# Antibody Fv variants against a Pseudoclavibacter cation transporter

The binder covered a surface made of one largely hydrophobic helix face, the strands beside it and nearby loops bearing acidic residues. The target was a cation transporter, possibly a single domain of it, from an unclassified Pseudoclavibacter. All structures and effects on binding described here were computed, not measured in a laboratory.

Target sequence: MPMTSANTAPSRLRLILHVPDGLPEAAEVQRLRSAVDSLPGVSAAQVRTGHMQLDGTPVVTVDYSSVGPATPVDSLTGILAAIRSILDDRVESISVDQDPAK

Starting Fv: VH: EVKLVESGGGLVQPGGSLKLSCATSGFYSILSVMYWVRQNSEKRLEWVAFIVNFDGEQFYADIVKGRFTISRDNAKNTLYLQMSRLKSEDTAMYYCTRDYNFYSLRRHNNGSARDWGQGTLVTVSA VL: DIQMTQTTSSLSASLGDRVTISCRASQDVKKYLNWYQQKPDGTVKLLIFYASRLQSGVPSRFSGSGSGTDYSLTISNLEQEDIATYFCQQSYRTPATFGGGTKLEIL

Backbone model:
Amino acid sequence: MPMTSANTAPSRLRLILHVPDGLPEAAEVQRLRSAVDSLPGVSAAQVRTGHMQLDGTPVVTVDYSSVGPATPVDSLTGILAAIRSILDDRVESISVDQDPAK
Amino acid sequence: EVKLVESGGGLVQPGGSLKLSCATSGFYSILSVMYWVRQNSEKRLEWVAFIVNFDGEQFYADIVKGRFTISRDNAKNTLYLQMSRLKSEDTAMYYCTRDYNFYSLRRHNNGSARDWGQGTLVTVSA
Amino acid sequence: DIQMTQTTSSLSASLGDRVTISCRASQDVKKYLNWYQQKPDGTVKLLIFYASRLQSGVPSRFSGSGSGTDYSLTISNLEQEDIATYFCQQSYRTPATFGGGTKLEIL
Repeated sequence: MPMTSANTAPSRLRLILHVPDGLPEAAEVQRLRSAVDSLPGVSAAQVRTGHMQLDGTPVVTVDYSSVGPATPVDSLTGILAAIRSILDDRVESISVDQDPAK
Repeated sequence: EVKLVESGGGLVQPGGSLKLSCATSGFYSILSVMYWVRQNSEKRLEWVAFIVNFDGEQFYADIVKGRFTISRDNAKNTLYLQMSRLKSEDTAMYYCTRDYNFYSLRRHNNGSARDWGQGTLVTVSA
Repeated sequence: DIQMTQTTSSLSASLGDRVTISCRASQDVKKYLNWYQQKPDGTVKLLIFYASRLQSGVPSRFSGSGSGTDYSLTISNLEQEDIATYFCQQSYRTPATFGGGTKLEIL
């Protein structure tokens, strides 16, 4: 996990993908991680499955860092394309973690 | 911290126009859905318009369609509500709000107004 | 449009009490139901979303429950700062309509 100095822009973002019809297969998770990690300006991609604590809704989290002059949102179009390509319409909605990385 | 600050309210005559602004900070604007919500003198809350910032799609309450326009200037981190042909029933406190659930691939869920500004008062009176 | 009804427009209670505020939808809203608090100074914040999920930073004495058309907000161990008006809102279908509010006063 990269560390940033007190004066650098935030470099890491967590997306929460809501997948109400069920968790994706492990192979799909690995393909998504690889696709995201290979995007320009992205490093340290992690993709995990889980459930929302209160209602048990299945989720996929996508965590990643930006590299160089990029911010995490500069890669967002590519990340969303990867999500659509691999998970298709199984993703109902996407939210961002309230506490974005600095 | 997320910060939303409305401005541009005031007194206007029926048929007039106003443009409200909402200065935003503390979040990436493209990762948000933003709403204008109003509260009338009877304390009833009513959503007015919202914008899905990721793709720019705009939605309006029927009572304001054709009269109000929501827009965003990403370079200025500012959300706008252009109001035209104002009526007395448009008198309200107008709040800028946002949700961090920023994208829906299945159009059947609306989000939550998770952060609220302090509001700006619009009075439409002769 | 989905009508949201809060039949109790005002409610009085004592410090330390447990109070329950009700909200009824004119049709099933599938737990897409939010609760908001508006303080007397006009400040609004989200308390509960998806019927029962606590928004970050909200004290745990607030809880939400319900499904279908019937939903409730419960405040345990009432505190002075809980003087406010509480609004429900369905977010299942556009337009995302609000209830009329329930004003809570502390004796």

HC and LC mark the binder's heavy and light chains, each numbered sequentially rather than by an antibody scheme.

## 1. HC position 105

Replacing HC leucine 105 with phenylalanine, in CDR-H3, came out ahead in the prediction. Leucine had touched target Val91 and Ile94; the ring also reached Ile83 and Arg84 on the helix, probably filling the space between helix and strand more fully. Hydrogen bonding to the target Glu92 backbone passed from this position to HC Ser104, and HC Tyr103 lost its hydrogen bond to target Arg84. This variant became the running best.

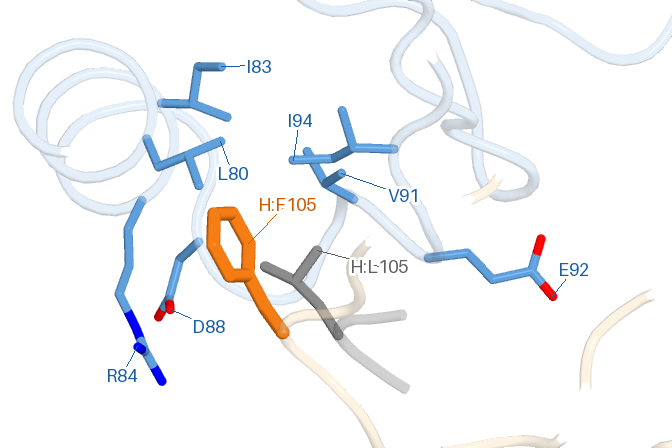
HC leucine 105 (gray) to phenylalanine (orange), with target residues including Ile83, Arg84, Val91 and Ile94 in blue. These views use one predicted model apiece and draw its polar contacts as dashes; a bond that most other predictions lack is treated as absent in the text.

## 2. HC position 28

HC tyrosine 28 to aspartate, in CDR-H1, finished about level with the running best and was not kept. Tyrosine had rested against target Val73, which aspartate only grazed. The binder moved, giving HC Phe102 contact with target Val96 while HC Tyr100 lost its backbone hydrogen bond there. Gains and losses may have offset each other.

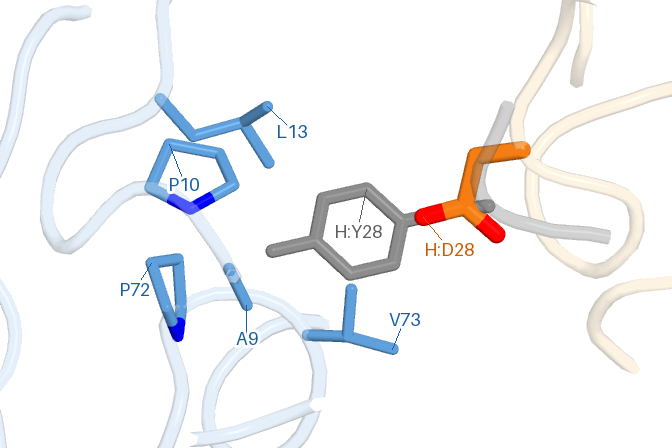
HC tyrosine 28 to aspartate, with target Leu13, Pro72 and Val73.

## 3. HC position 33

HC valine 33 to threonine, in CDR-H1, was inferior by the score and was dropped. Neither residue consistently touched the target, yet HC Tyr100 and Asn101 lost contact with target Ser95, and the backbone hydrogen bond to target Val96 disappeared. Exchanging a methyl for a hydroxyl may have disturbed the support for CDR-H3.

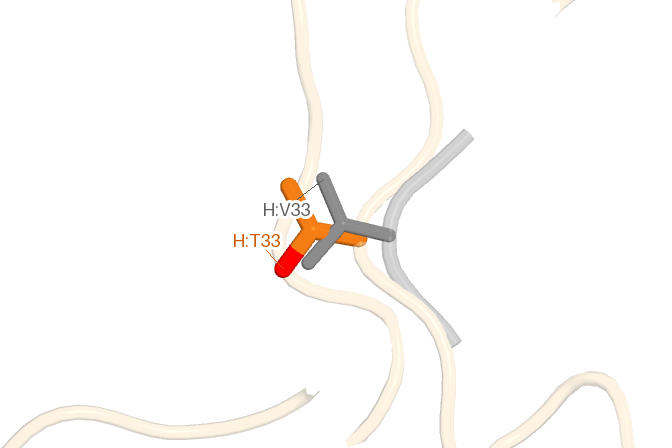
HC valine 33 to threonine, with no target residue near enough to draw.

## 4. HC positions 28 and 58

Combining HC tyrosine 28 to aspartate with HC glutamine 58 to threonine left the prediction essentially unchanged, so the running best stood. Aspartate again gave up most of the contact with target Val73, and CDR-H3 contacts rearranged as in variant 2. HC position 58, in CDR-H2, made no lasting contact in either form.

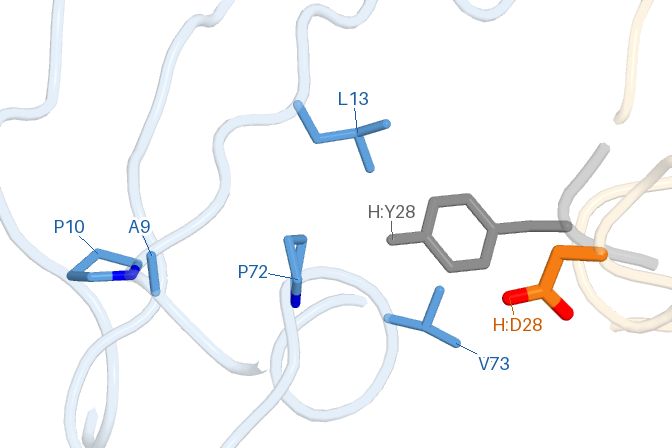
HC tyrosine 28 to aspartate, with target Pro10, Leu13 and Val73.

## 5. HC position 105

With HC phenylalanine 105 changed to methionine, the design came out behind in the prediction. Methionine held target Ile83 and Val91 but let go of Arg84 and Ile94. The hydrogen bonds lost in variant 1 returned without making up the difference, suggesting that the ring's broad packing mattered more. Phenylalanine stayed.

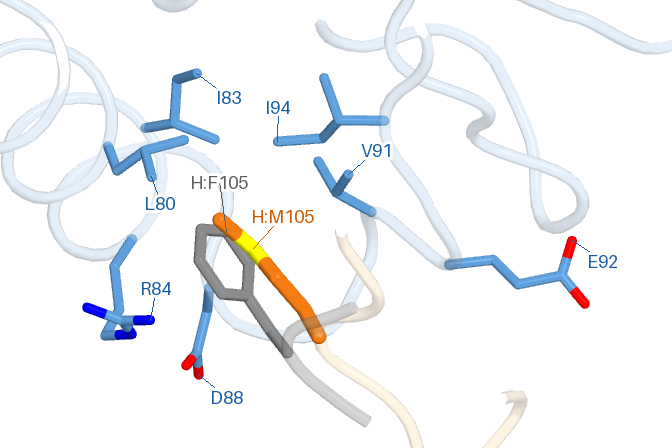
HC phenylalanine 105 to methionine, among target Ile83, Arg84, Val91 and Ile94.

## 6. HC position 98

HC arginine 98 to threonine, at the base of CDR-H3, was far inferior by the score and was discarded. Arginine had only brushed target Gln98, but without it the binder repositioned. HC Ile30 and Leu31 left target Val73, and HC Leu31 also left target Leu13. A new salt bridge from HC Asp55 to target Arg84 did not compensate. The arginine probably helped shape the binding loops.

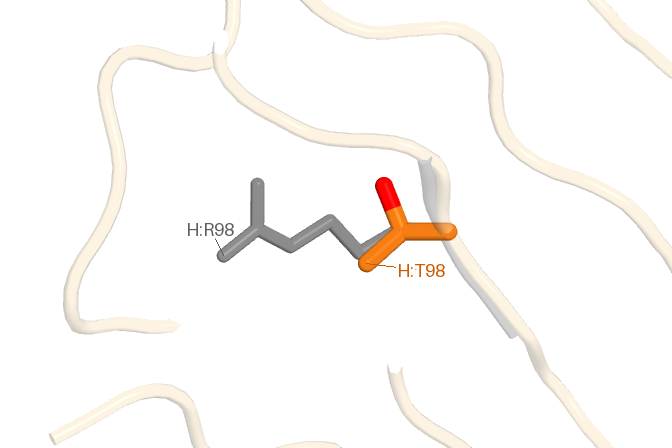
HC arginine 98 to threonine, with the old binder overlaid on the new pose and no target residue close enough to draw.

## 7. LC position 53

LC arginine 53 to lysine, in CDR-L2, fell behind in the prediction and was not carried forward. Both residues touched target Asp55 and hydrogen-bonded to Thr57, but only arginine formed a salt bridge with Asp55. Since the charge was the same, the reach and shape of the guanidinium group likely made the difference.

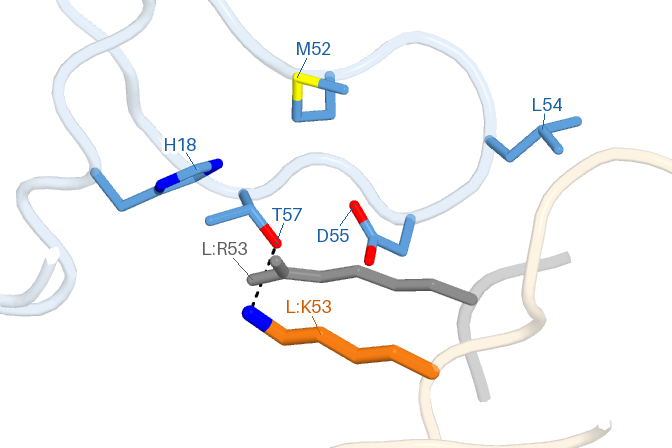
LC arginine 53 to lysine, near target Asp55 and Thr57.

## 8. HC positions 28, 108 and 109

HC tyrosine 28 to aspartate, histidine 108 to proline and asparagine 109 to tyrosine were together superior by the score, and all entered the running best. The binder resettled much as in variant 2, and HC Tyr103 additionally met target Leu80. HC positions 108 and 109 had no persistent target contact before or after. Because the aspartate alone had been neutral, these CDR-H3 replacements may have helped through loop shape, although neither was tested separately.

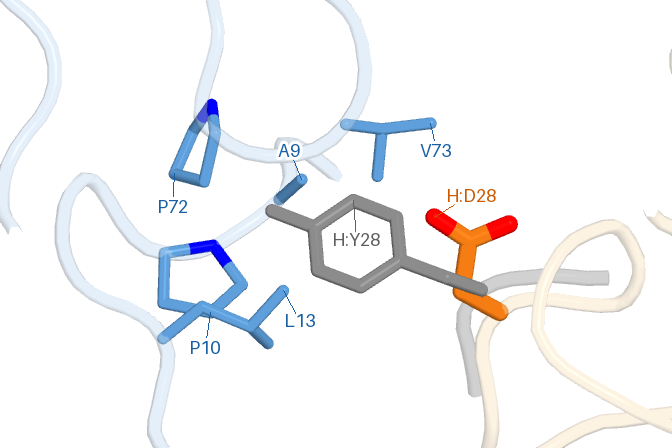
HC tyrosine 28 to aspartate, beside target Leu13, Pro72 and Val73.

## 9. HC positions 33 and 58

Pairing HC valine 33 to threonine with HC glutamine 58 to threonine put the design behind in the prediction, and neither was kept. Neither position engaged the target directly, but LC Tyr32 lost its hydrogen bond to target Glu92. Variants 3 and 4 pointed to position 33 as the likelier cause.

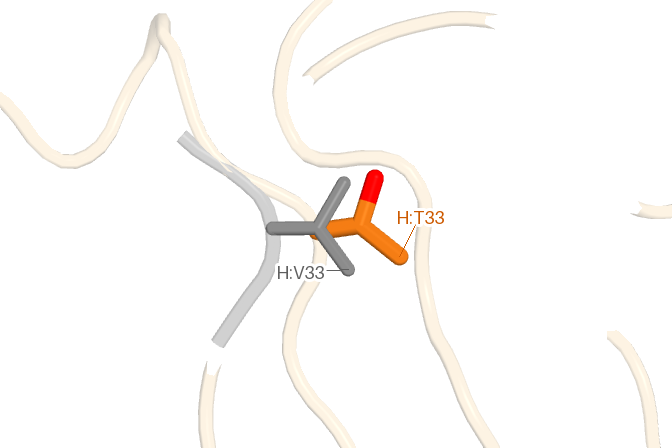
HC valine 33 to threonine, with no target residue within drawing range.

## 10. HC position 100 and LC position 94

HC tyrosine 100 to glutamine with LC threonine 94 to isoleucine roughly tied with the running best, which remained in place. By this stage the tyrosine only skimmed target His18, Met52 and Ser95, and glutamine skimmed Ser95 alone. LC position 94, in CDR-L3, had no stable contact either way, so there was apparently little to lose.

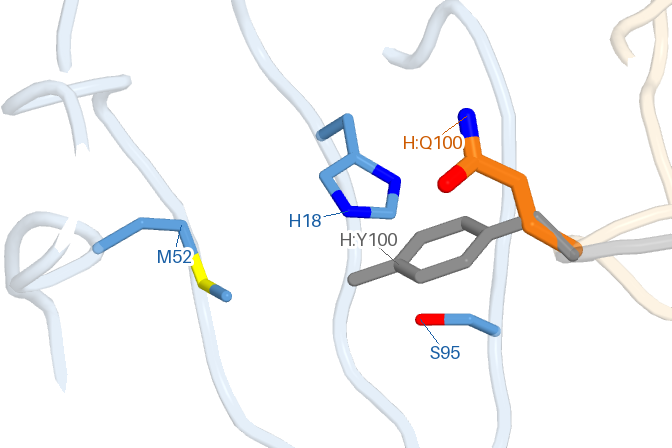
HC tyrosine 100 to glutamine, with target His18, Met52 and Ser95.

## 11. HC positions 102 and 105

HC phenylalanine 102 to isoleucine plus HC phenylalanine 105 to isoleucine came out far behind in the prediction and was rejected. HC position 102 retained its backbone hydrogen bond to target Ile94 but lost its packing against Leu15, Leu76, Ile94, Ser95 and Val96. HC position 105 kept target Arg84 and Val91 while losing Leu80, Ile83 and Ile94. Short, branched side chains apparently could not fill the space the rings had occupied, though each replacement's share was unresolved.

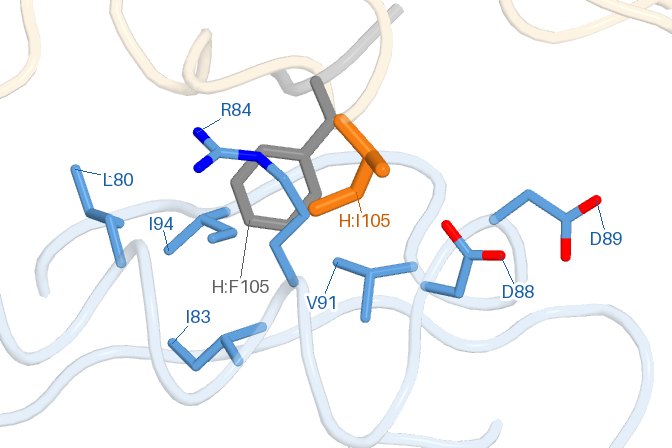
HC phenylalanine 105 to isoleucine, with target Leu80, Ile83, Arg84, Val91 and Ile94.

## 12. HC positions 30 and 54 and LC position 50

A variant carrying HC isoleucine 30 to leucine, HC phenylalanine 54 to glutamate and LC tyrosine 50 to proline was far inferior by the score and was set aside. It could not be placed reliably on the target, so its contacts were unknown. Previously, HC Ile30 had touched target Val73, HC Phe54 had covered target Leu76, Thr77 and Leu80, and LC Tyr50 had grazed target Glu92. A charge against the hydrophobic helix face or a proline distorting CDR-L2 could have been responsible.

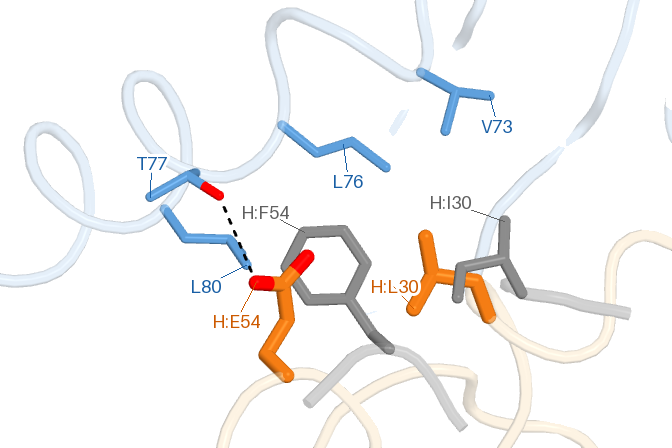
HC phenylalanine 54 to glutamate and isoleucine 30 to leucine, with target Val73, Leu76, Thr77 and Leu80.

## 13. HC position 101 and LC position 54

HC asparagine 101 to serine, together with LC leucine 54 to isoleucine, came out ahead in the prediction and became the running best. Serine preserved the hydrogen bond to target Ser93 while shedding asparagine's packing against Ser93 and Ile94. LC Ile54 lightly touched target Leu54, as leucine had, and now also Asp55. LC Tyr50 gained contact with target Pro20, while LC Tyr32 lost its hydrogen bond to target Glu92. These mixed changes did not clearly explain the gain or single out either replacement.

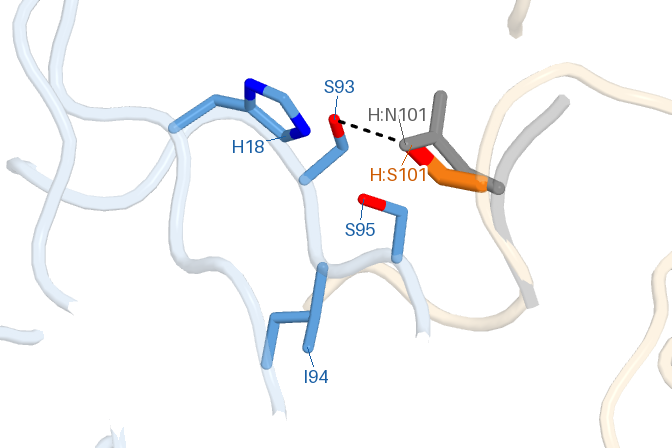
HC asparagine 101 to serine, with target His18, Ser93, Ile94 and Ser95.

## 14. HC position 31 and LC position 53

HC leucine 31 to tyrosine with LC arginine 53 to glutamate proved far inferior by the score and was not adopted. Tyrosine kept leucine's contacts with target Leu13, Val73 and Val96 and added Gln98. Glutamate lost arginine's packing against target Asp55 and Thr57 and put a negative charge near Asp55. Repulsion was the more plausible cause, although a cost from the bulkier tyrosine could not be excluded.

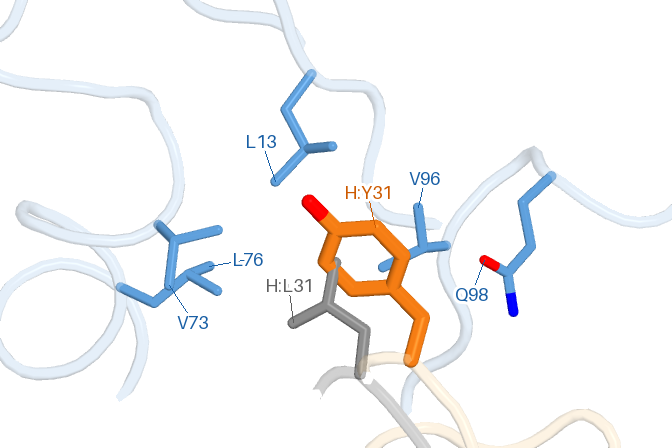
HC leucine 31 to tyrosine, with target Leu13, Val73, Val96 and Gln98.

## 15. HC positions 100, 102 and 103

Changing HC tyrosine 100 to aspartate, phenylalanine 102 to valine and tyrosine 103 to isoleucine left the design far behind in the prediction, and none was retained. No trustworthy binding arrangement emerged. The rings had contacted, respectively, target His18, the patch around Leu15 and Leu76, and Leu80. Removing them together probably deprived CDR-H3 of much of its packing, consistent with variant 11.

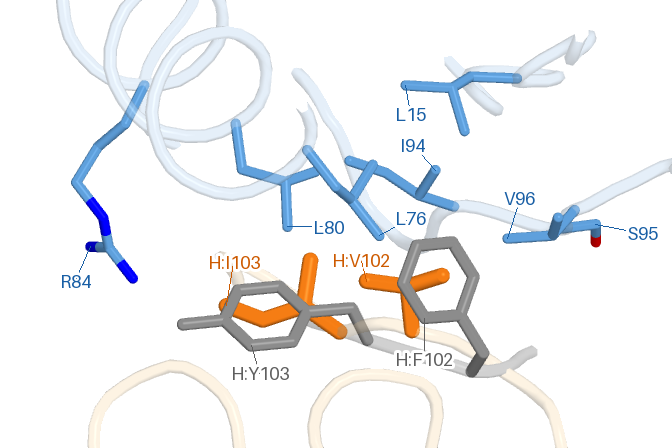
HC phenylalanine 102 to valine and tyrosine 103 to isoleucine, with target Leu15, Leu76, Leu80 and Ile94.

## The resulting design

Variant 13 was the overall best, far superior to the start by the score and with a confidently predicted interface. Its replacements were HC Asp28, Ser101, Phe105, Pro108 and Tyr109, and LC Ile54.

Final Fv: VH: EVKLVESGGGLVQPGGSLKLSCATSGFDSILSVMYWVRQNSEKRLEWVAFIVNFDGEQFYADIVKGRFTISRDNAKNTLYLQMSRLKSEDTAMYYCTRDYSFYSFRRPYNGSARDWGQGTLVTVSA VL: DIQMTQTTSSLSASLGDRVTISCRASQDVKKYLNWYQQKPDGTVKLLIFYASRIQSGVPSRFSGSGSGTDYSLTISNLEQEDIATYFCQQSYRTPATFGGGTKLEIL

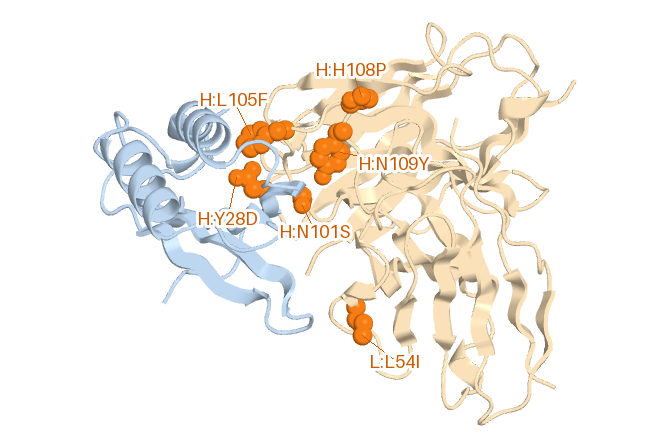
The final complex, with the target pale blue, the binder pale orange and side chains differing from the start as orange spheres.

## What the predictions favored

The predictions favored aromatic rings between the target's helix and strand: HC Phe102 against target Leu15, Leu76 and Ile94 to Val96, and HC Phe105 against target Leu80, Ile83, Arg84, Val91 and Ile94. The evidence was cleanest at HC position 105, where phenylalanine outranked leucine and methionine in single replacements. CDR-H3 also followed the strand through backbone hydrogen bonds from HC Phe102 and Tyr103 to target Ile94, flanked by small polar HC Ser101 and Ser104, bonded to target Ser93 and Glu92.

Around this core, the preferred design kept hydrophobic HC Leu31 and Phe54 on the helix face and LC Arg53 beside target Asp55. HC Val33 and Arg98 were worth preserving despite little direct contact, whereas HC position 28 tolerated losing its ring. The predictions disfavored lysine at LC position 53 and, judging from combined replacements, small branched residues in place of the central aromatics or acidic residues facing the hydrophobic helix or target Asp55.